# Reading a binder interface on a bacterial deaminase

An arginine on one of the target's helices offers a positive charge at the edge of this site. Beside it lie a strand bearing a methionine and, farther along, several loops and a tryptophan near the N-terminus. The target is a bacterial CMP/dCMP-type deaminase domain-containing protein, and an 88-residue minibinder faces it with its first two helices and the loop between them.

Target sequence: MTDTDWDRRFLELADHIAGWSKDPSRGVGAVIVGPNKQILATGYNGLPRGVDDRPERLERPAKYDLIVHAEMNAVVHCARDGVSPVNATIYVTFMPCIRCSTVIIQSGITRVVTRPMRDGDEHWAESAEKSRRLLREAGVMLVERDDLA

Starting binder: GLSVEEAKDKVGKEIKKAYDEFQYNAPIQLLLLKLYRDLMRKGVDSKEDVQKVIRKAMEEMDREISDSDPDKASYREYLEKMLKIAKQ

In silico complex, binder last:
């Protein structure tokens, strides 16, 4: 039918947003899009709003405690702006961790579009598989796109 | 024949293909998301259960999608293909 590839378009936008992250190891971007293709929220991984942007806070181990994941920021922005992510799709440039997957489920998001693991990501493979199983169990559709960038 | 898990996997793939086909048809895309959730829910443990889920989706299509919607015939074809898979 149509050759329009909205998933490609929004995942490319999420790639662009990932570039706004100050995380020296990996920037991650997220875009939440409603059923009528309206952008509801964006997010990237970073320190909480108003927290001092010191370089040591972007390095291990401090970043494990302080960095808000792109998915979490995007879902929280829906709450801050008073828009519902129910039945939305979230586009995220890296496979959600198990914790962000639980937040995605509870937010009412029903579809996740992300990228498959790449070279250098092998240590995340087990965590990604846990997230795949959780999303499937919850009935959240997961799509892994390996095209572009 | 297919196991129930193989049937769910194949039907799930067809749901994803259909979702991609109906990029500008939000009502059909929402029905596909509901179908996917119904397919994966606890208690869908036999191919007969999978068939019931698909038949319910056909009823929802007939009720909620206008006969004047140009995508309805294509959506019906996807659902019929899914039902055929579930009978294997």

All structures and outcomes here are computer predictions of how the proteins meet, not measurements. Each design is made from, and compared with, the best one so far, called the working design. Mutations are always in the binder.

## Helix 2 and the connecting loop

Problem: Binder L30, on helix 2, rests against the target's loop residues P35 and N87. What does L30F do?

Solution: Predicted affinity is lower. The model cannot place this design reliably, so its contacts are unknown. A rigid ring may fit these loops less well than leucine does.

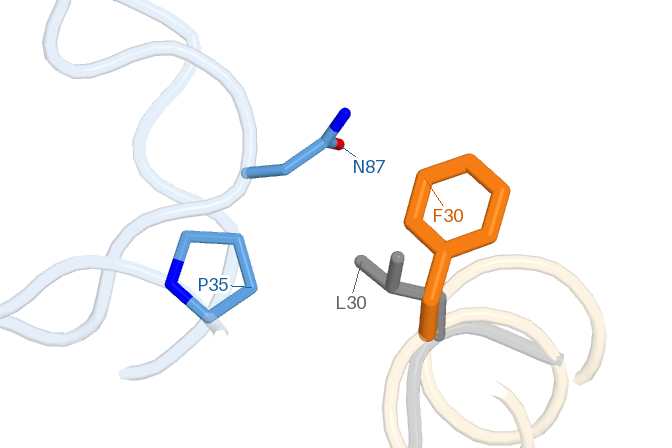
L30F beside target P35 and N87, with the old side chain in gray, the new one in orange and target residues in blue. Throughout, dashed lines are the polar contacts of just the one model drawn; the text follows the consensus of the predictions, so the two can differ.

Problem: One turn along, binder L33 lies against the target's strand residues R111 and M141. How does L33Y fare?

Solution: The calculation disfavors it. No dependable pose emerges, but tyrosine is plausibly too bulky for the space between helix and strands.

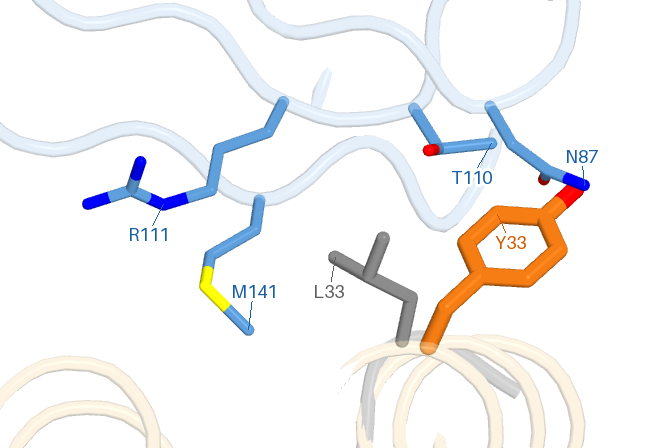
L33Y laid onto the earlier pose, with target N87, T110, R111 and M141.

Problem: Binder Q23, in the loop, contacts target W6, while R37 on helix 2 lies against target G139. What follows from Q23W + R37T?

Solution: The pair lowers predicted affinity, and the binding arrangement becomes uncertain. Tryptophan may crowd the loop, or threonine may be too short to reach G139; the effects cannot be separated.

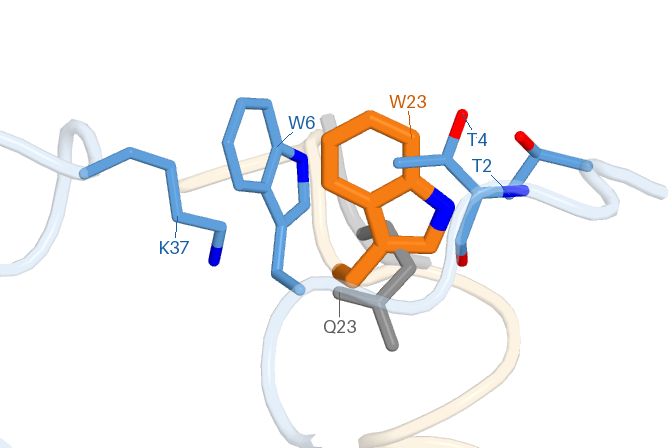
Q23W laid onto the earlier pose, with target T2, T4, W6 and K37.

Problem: Binder D20, on helix 1, forms a salt bridge with target R111 but sits near the like-charged D7. Binder Y24, in the loop, hydrogen-bonds to target T4 and leans on T4 and W6. What is the effect of D20I + Y24E?

Solution: Predicted affinity is higher, and both mutations enter the working design. I20 only grazes D7 and R111, E24 hydrogen-bonds to W6, and binder Y19 gains contact with target M141. Relief from charge repulsion may outweigh the lost salt bridge, though neither mutation can be credited alone.

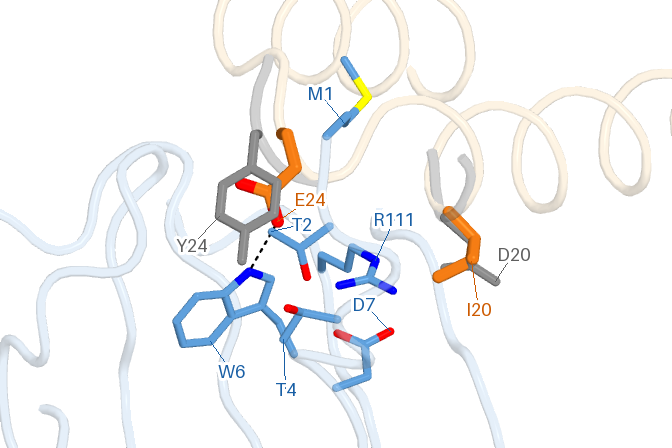
D20I + Y24E with target M1, T2, T4, W6, D7 and R111.

Problem: Binder Q29, on helix 2, hydrogen-bonds to target K37. How does Q29M compare?

Solution: It is disfavored by the calculation, which finds no trustworthy pose. Methionine has similar reach, but probably cannot replace the amide oxygen as a partner for lysine.

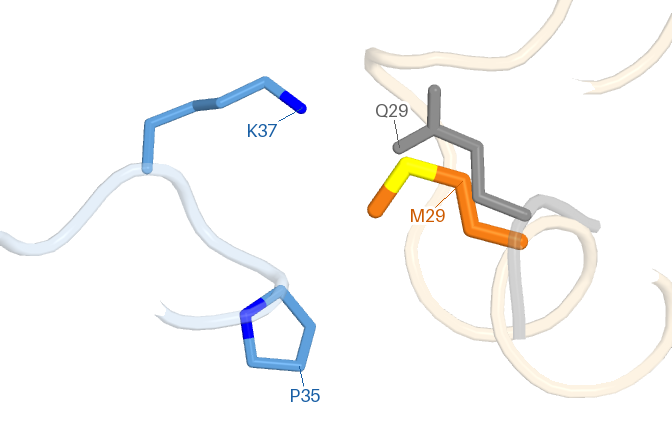
Q29M beside target P35 and K37.

Problem: Binder E5, on helix 1, forms a salt bridge with target R136. Binder Q23 now contacts target W6, hydrogen-bonds to the backbone of T4 and uses its own backbone to bond with K37. What happens with E5W + Q23L?

Solution: Predicted affinity is far lower, with no reliable placement of the binder. Both mutations remove polar groups that had partners, so either or both could be responsible.

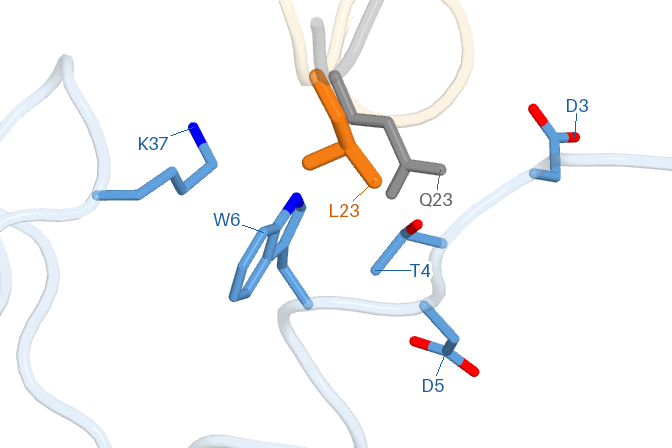
Q23L with target D3, T4, D5, W6 and K37.

## Around the M141 strand

Problem: Binder L32, on helix 2, only brushes target M141. What does L32D do?

Solution: The calculation strongly disfavors it and leaves the pose unresolved. So faint a contact hardly explains this. Leucine may support the binder's own fold, whereas aspartate suits helices poorly and is costly to bury.

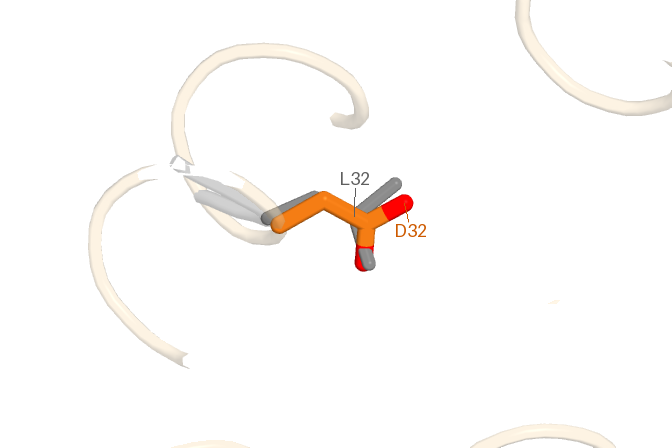
L32D laid onto the earlier pose, with no target residue close enough to draw.

Problem: Binder K13, on helix 1, has no persistent contact with the target. What comes of K13A?

Solution: This design is favored by the calculation, so K13A is carried forward. A13 has no lasting target contact either, which leaves the gain unexplained by the interface. Alanine's preference for helices is one possibility.

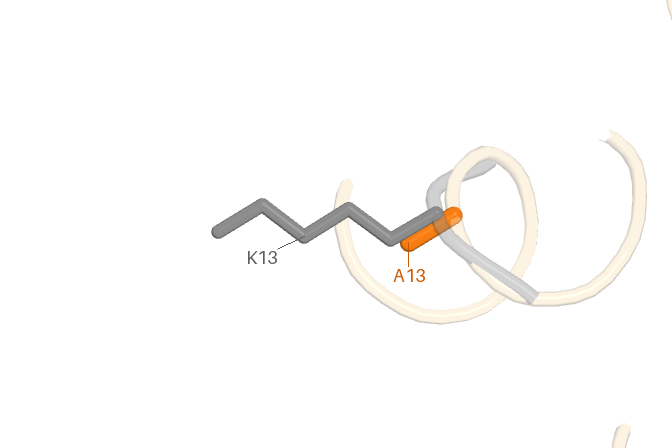
K13A, with no target residue close enough to draw.

Problem: Binder K16, also on helix 1, hydrogen-bonds to the backbone of target L142. How does K16V fare?

Solution: Predicted affinity falls sharply, and the model settles on no convincing complex. The likely reason is that short, nonpolar valine can neither reach the strand's backbone nor donate a side-chain hydrogen bond.

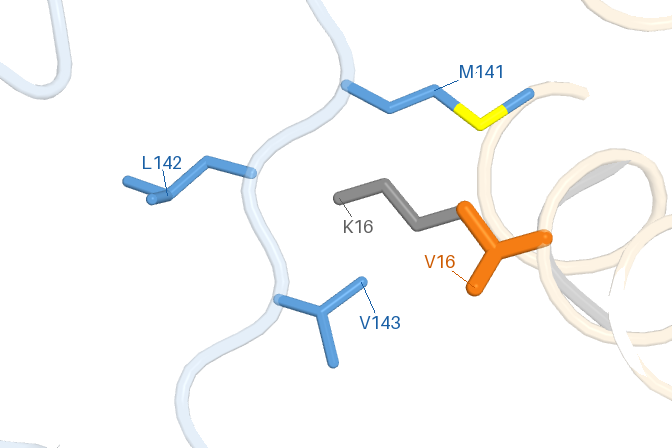
K16V laid onto the earlier pose, with target M141, L142 and V143.

Problem: Binder Q23 keeps its hydrogen bonds with target T4 and K37, and Y36 on helix 2 covers target G139, V140 and M141. What is the result of Q23V + Y36F?

Solution: Predicted affinity is much lower. F36 covers the same residues, while V23 lies against W6 without glutamine's hydrogen bonds. Elsewhere, binder Q29 gains a bond to K37 and L33 gains contact with R111. The lost bonds at position 23 are the likelier cause, although this pair cannot prove it.

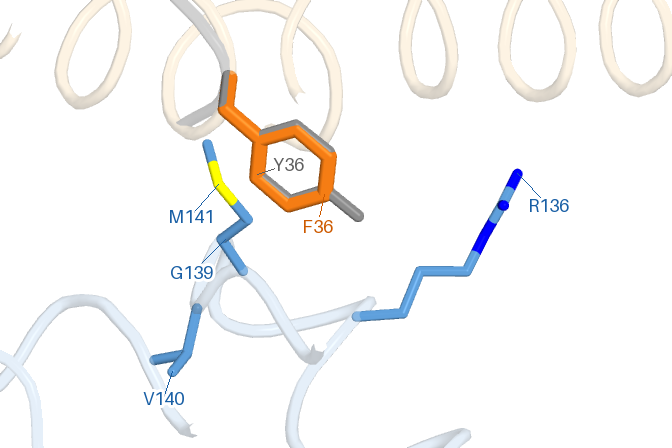
Y36F with target R136, G139, V140 and M141.

## The R136 edge and the neighboring strands

Problem: Binder M40, on helix 2, lies across target R136 and G139. What does M40S do?

Solution: It is disfavored by the calculation. S40 hydrogen-bonds to the backbone of R136 but gives up methionine's packing. Binder K16 gains contact with M141 and Q29 bonds to K37, while L33 loses M141. The new interactions apparently do not make up for a long nonpolar side chain.

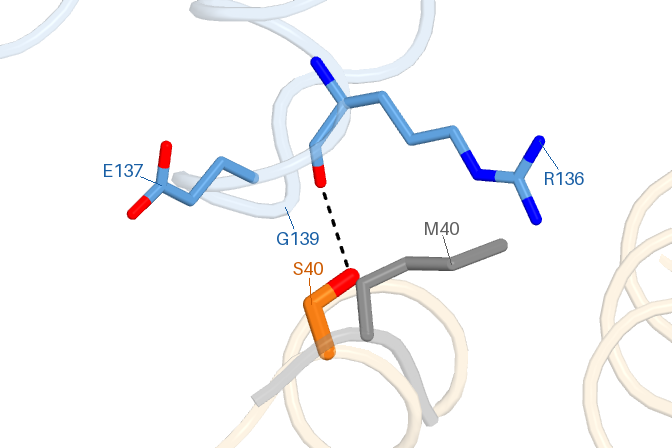
M40S beside target R136, E137 and G139.

Problem: On helix 1, binder D9 forms a salt bridge with target R136, and I15 lightly touches target M141. How does D9Y + I15V compare?

Solution: Predicted affinity drops. Y9 finds no consistent partner, and V15 remains marginal at M141, while binder Q29 picks up K37 and L33 picks up R111. The missing salt bridge is a plausible cause, but I15V may contribute.

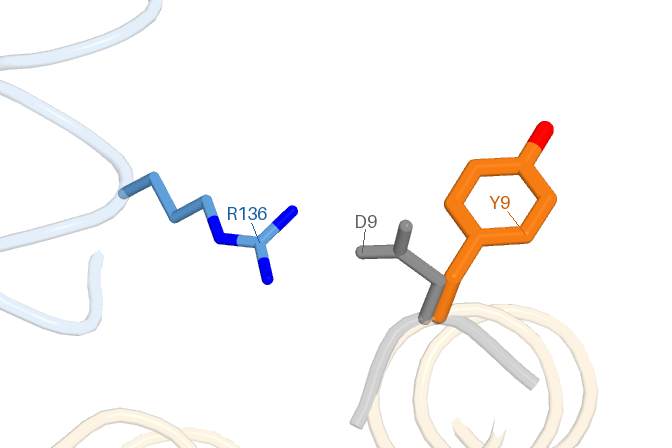
D9Y beside target R136.

Problem: Binder D9 is still paired with target R136. What happens with D9E, which keeps the charge and adds a methylene group?

Solution: The calculation disfavors it heavily. E9 scarcely reaches into contact with R136, and the salt bridge is gone, as it was with tyrosine. This pairing seems to depend on geometry as well as charge.

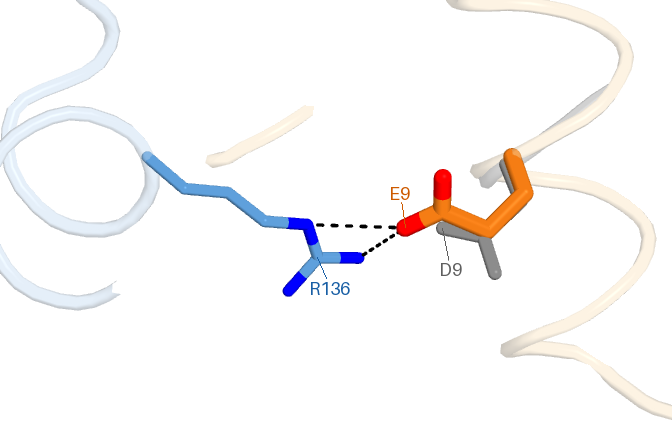
D9E beside target R136.

Problem: In the working design, binder L33 sits against target T110 and M141. What is the effect of L33A?

Solution: Predicted affinity is higher, and L33A joins the working design. A33 keeps T110 and lets go of M141. Binder K16 now contacts M141, Q23 adds a hydrogen bond to the backbone of W6, and Q29 bonds to K37. Taken with L33Y, this suggests that a small side chain lets the surrounding interface settle into place.

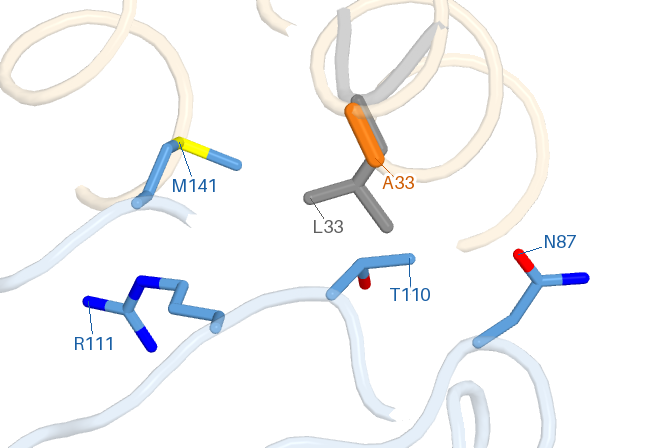
L33A with target N87, T110, R111 and M141.

Problem: Binder M40 still rests on target R136 and G139. How does M40E fare?

Solution: The design has lower predicted affinity. E40 keeps both contacts and forms a salt bridge with R136, and binder R37 gains G139. However, K16 loses M141 and Q23 loses its bond to the W6 backbone. As with serine, a polar replacement seems to suit this spot less well, perhaps because binder E5 and D9 already serve the arginine.

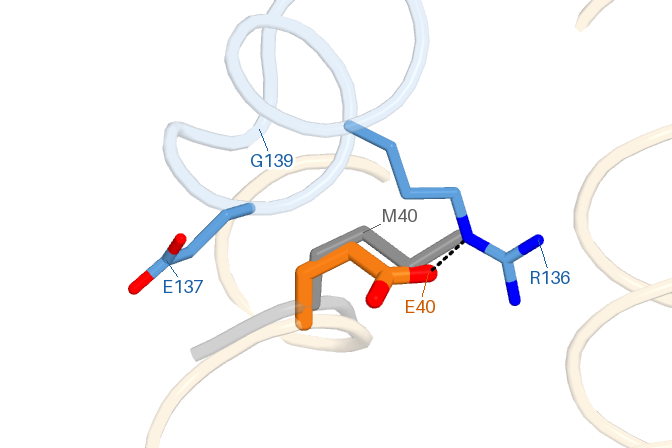
M40E beside target R136, E137 and G139.

Problem: Binder Y19, on helix 1, leans on target R111 and M141, and Y36 covers target G139, V140 and M141. What follows from Y19S + Y36F?

Solution: Predicted affinity is essentially unchanged, and the working design stays as it is. Both new residues keep the old contacts, and S19 adds a hydrogen bond to R111. Binder I15 gains M141, and K16 and I20 gain V143. Meanwhile Q23 loses its bond to T4, Q29 its bond to K37, and M40 its contact with G139. These shifts may cancel out. That F36 is tolerated here points further toward Q23V as the trouble in the earlier pair.

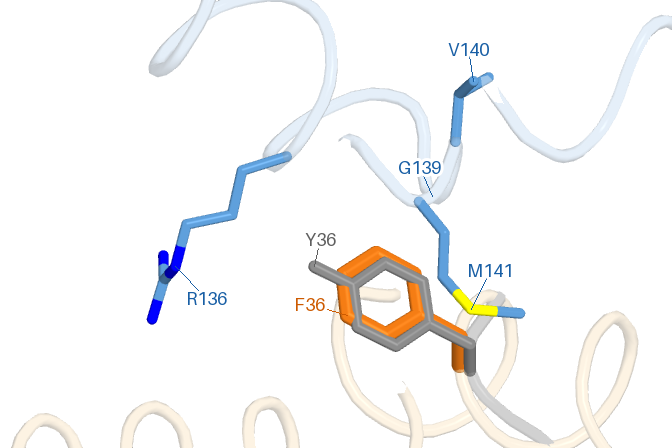
Y36F with target R136, G139, V140 and M141.

## The whole interface

The best design overall carries K13A + D20I + Y24E + L33A. Its predicted affinity is far higher than that of the starting binder, and its interface is modelled with confidence.

Final binder: GLSVEEAKDKVGAEIKKAYIEFQENAPIQLLLAKLYRDLMRKGVDSKEDVQKVIRKAMEEMDREISDSDPDKASYREYLEKMLKIAKQ

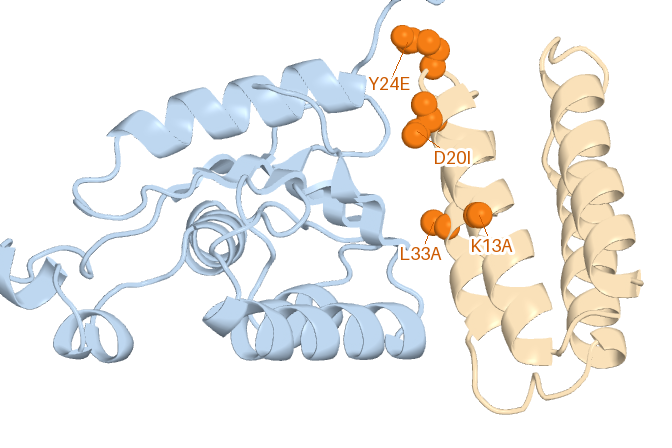
The final complex, with the target in pale blue, the binder in pale orange and side chains that differ from the start as orange spheres.

At target R136, the predictions favor acidic partners at binder positions 5 and 9, specifically aspartate at 9, with nonpolar M40 alongside. Around target M141, they favor K16 reaching the L142 backbone, an aromatic ring at 36 and a small residue at 33. Y19 covers target R111 and M141, though serine is tolerated when paired with F36.

At the target's loops and N-terminus, they favor leucine at binder position 30 and hydrogen-bonding glutamines at 23 and 29, with the evidence for Q23 coming only from paired mutations. Uncharged I20 near target D7 and E24 bonding to target W6 are favored together, as is alanine at 13, away from the target.

The changes to avoid, by these predictions, are aromatic bulk at 30 or 33, polar replacements at 40, aspartate at 32, and nonpolar substitutes for the hydrogen-bonding side chains at 16, 23 and 29.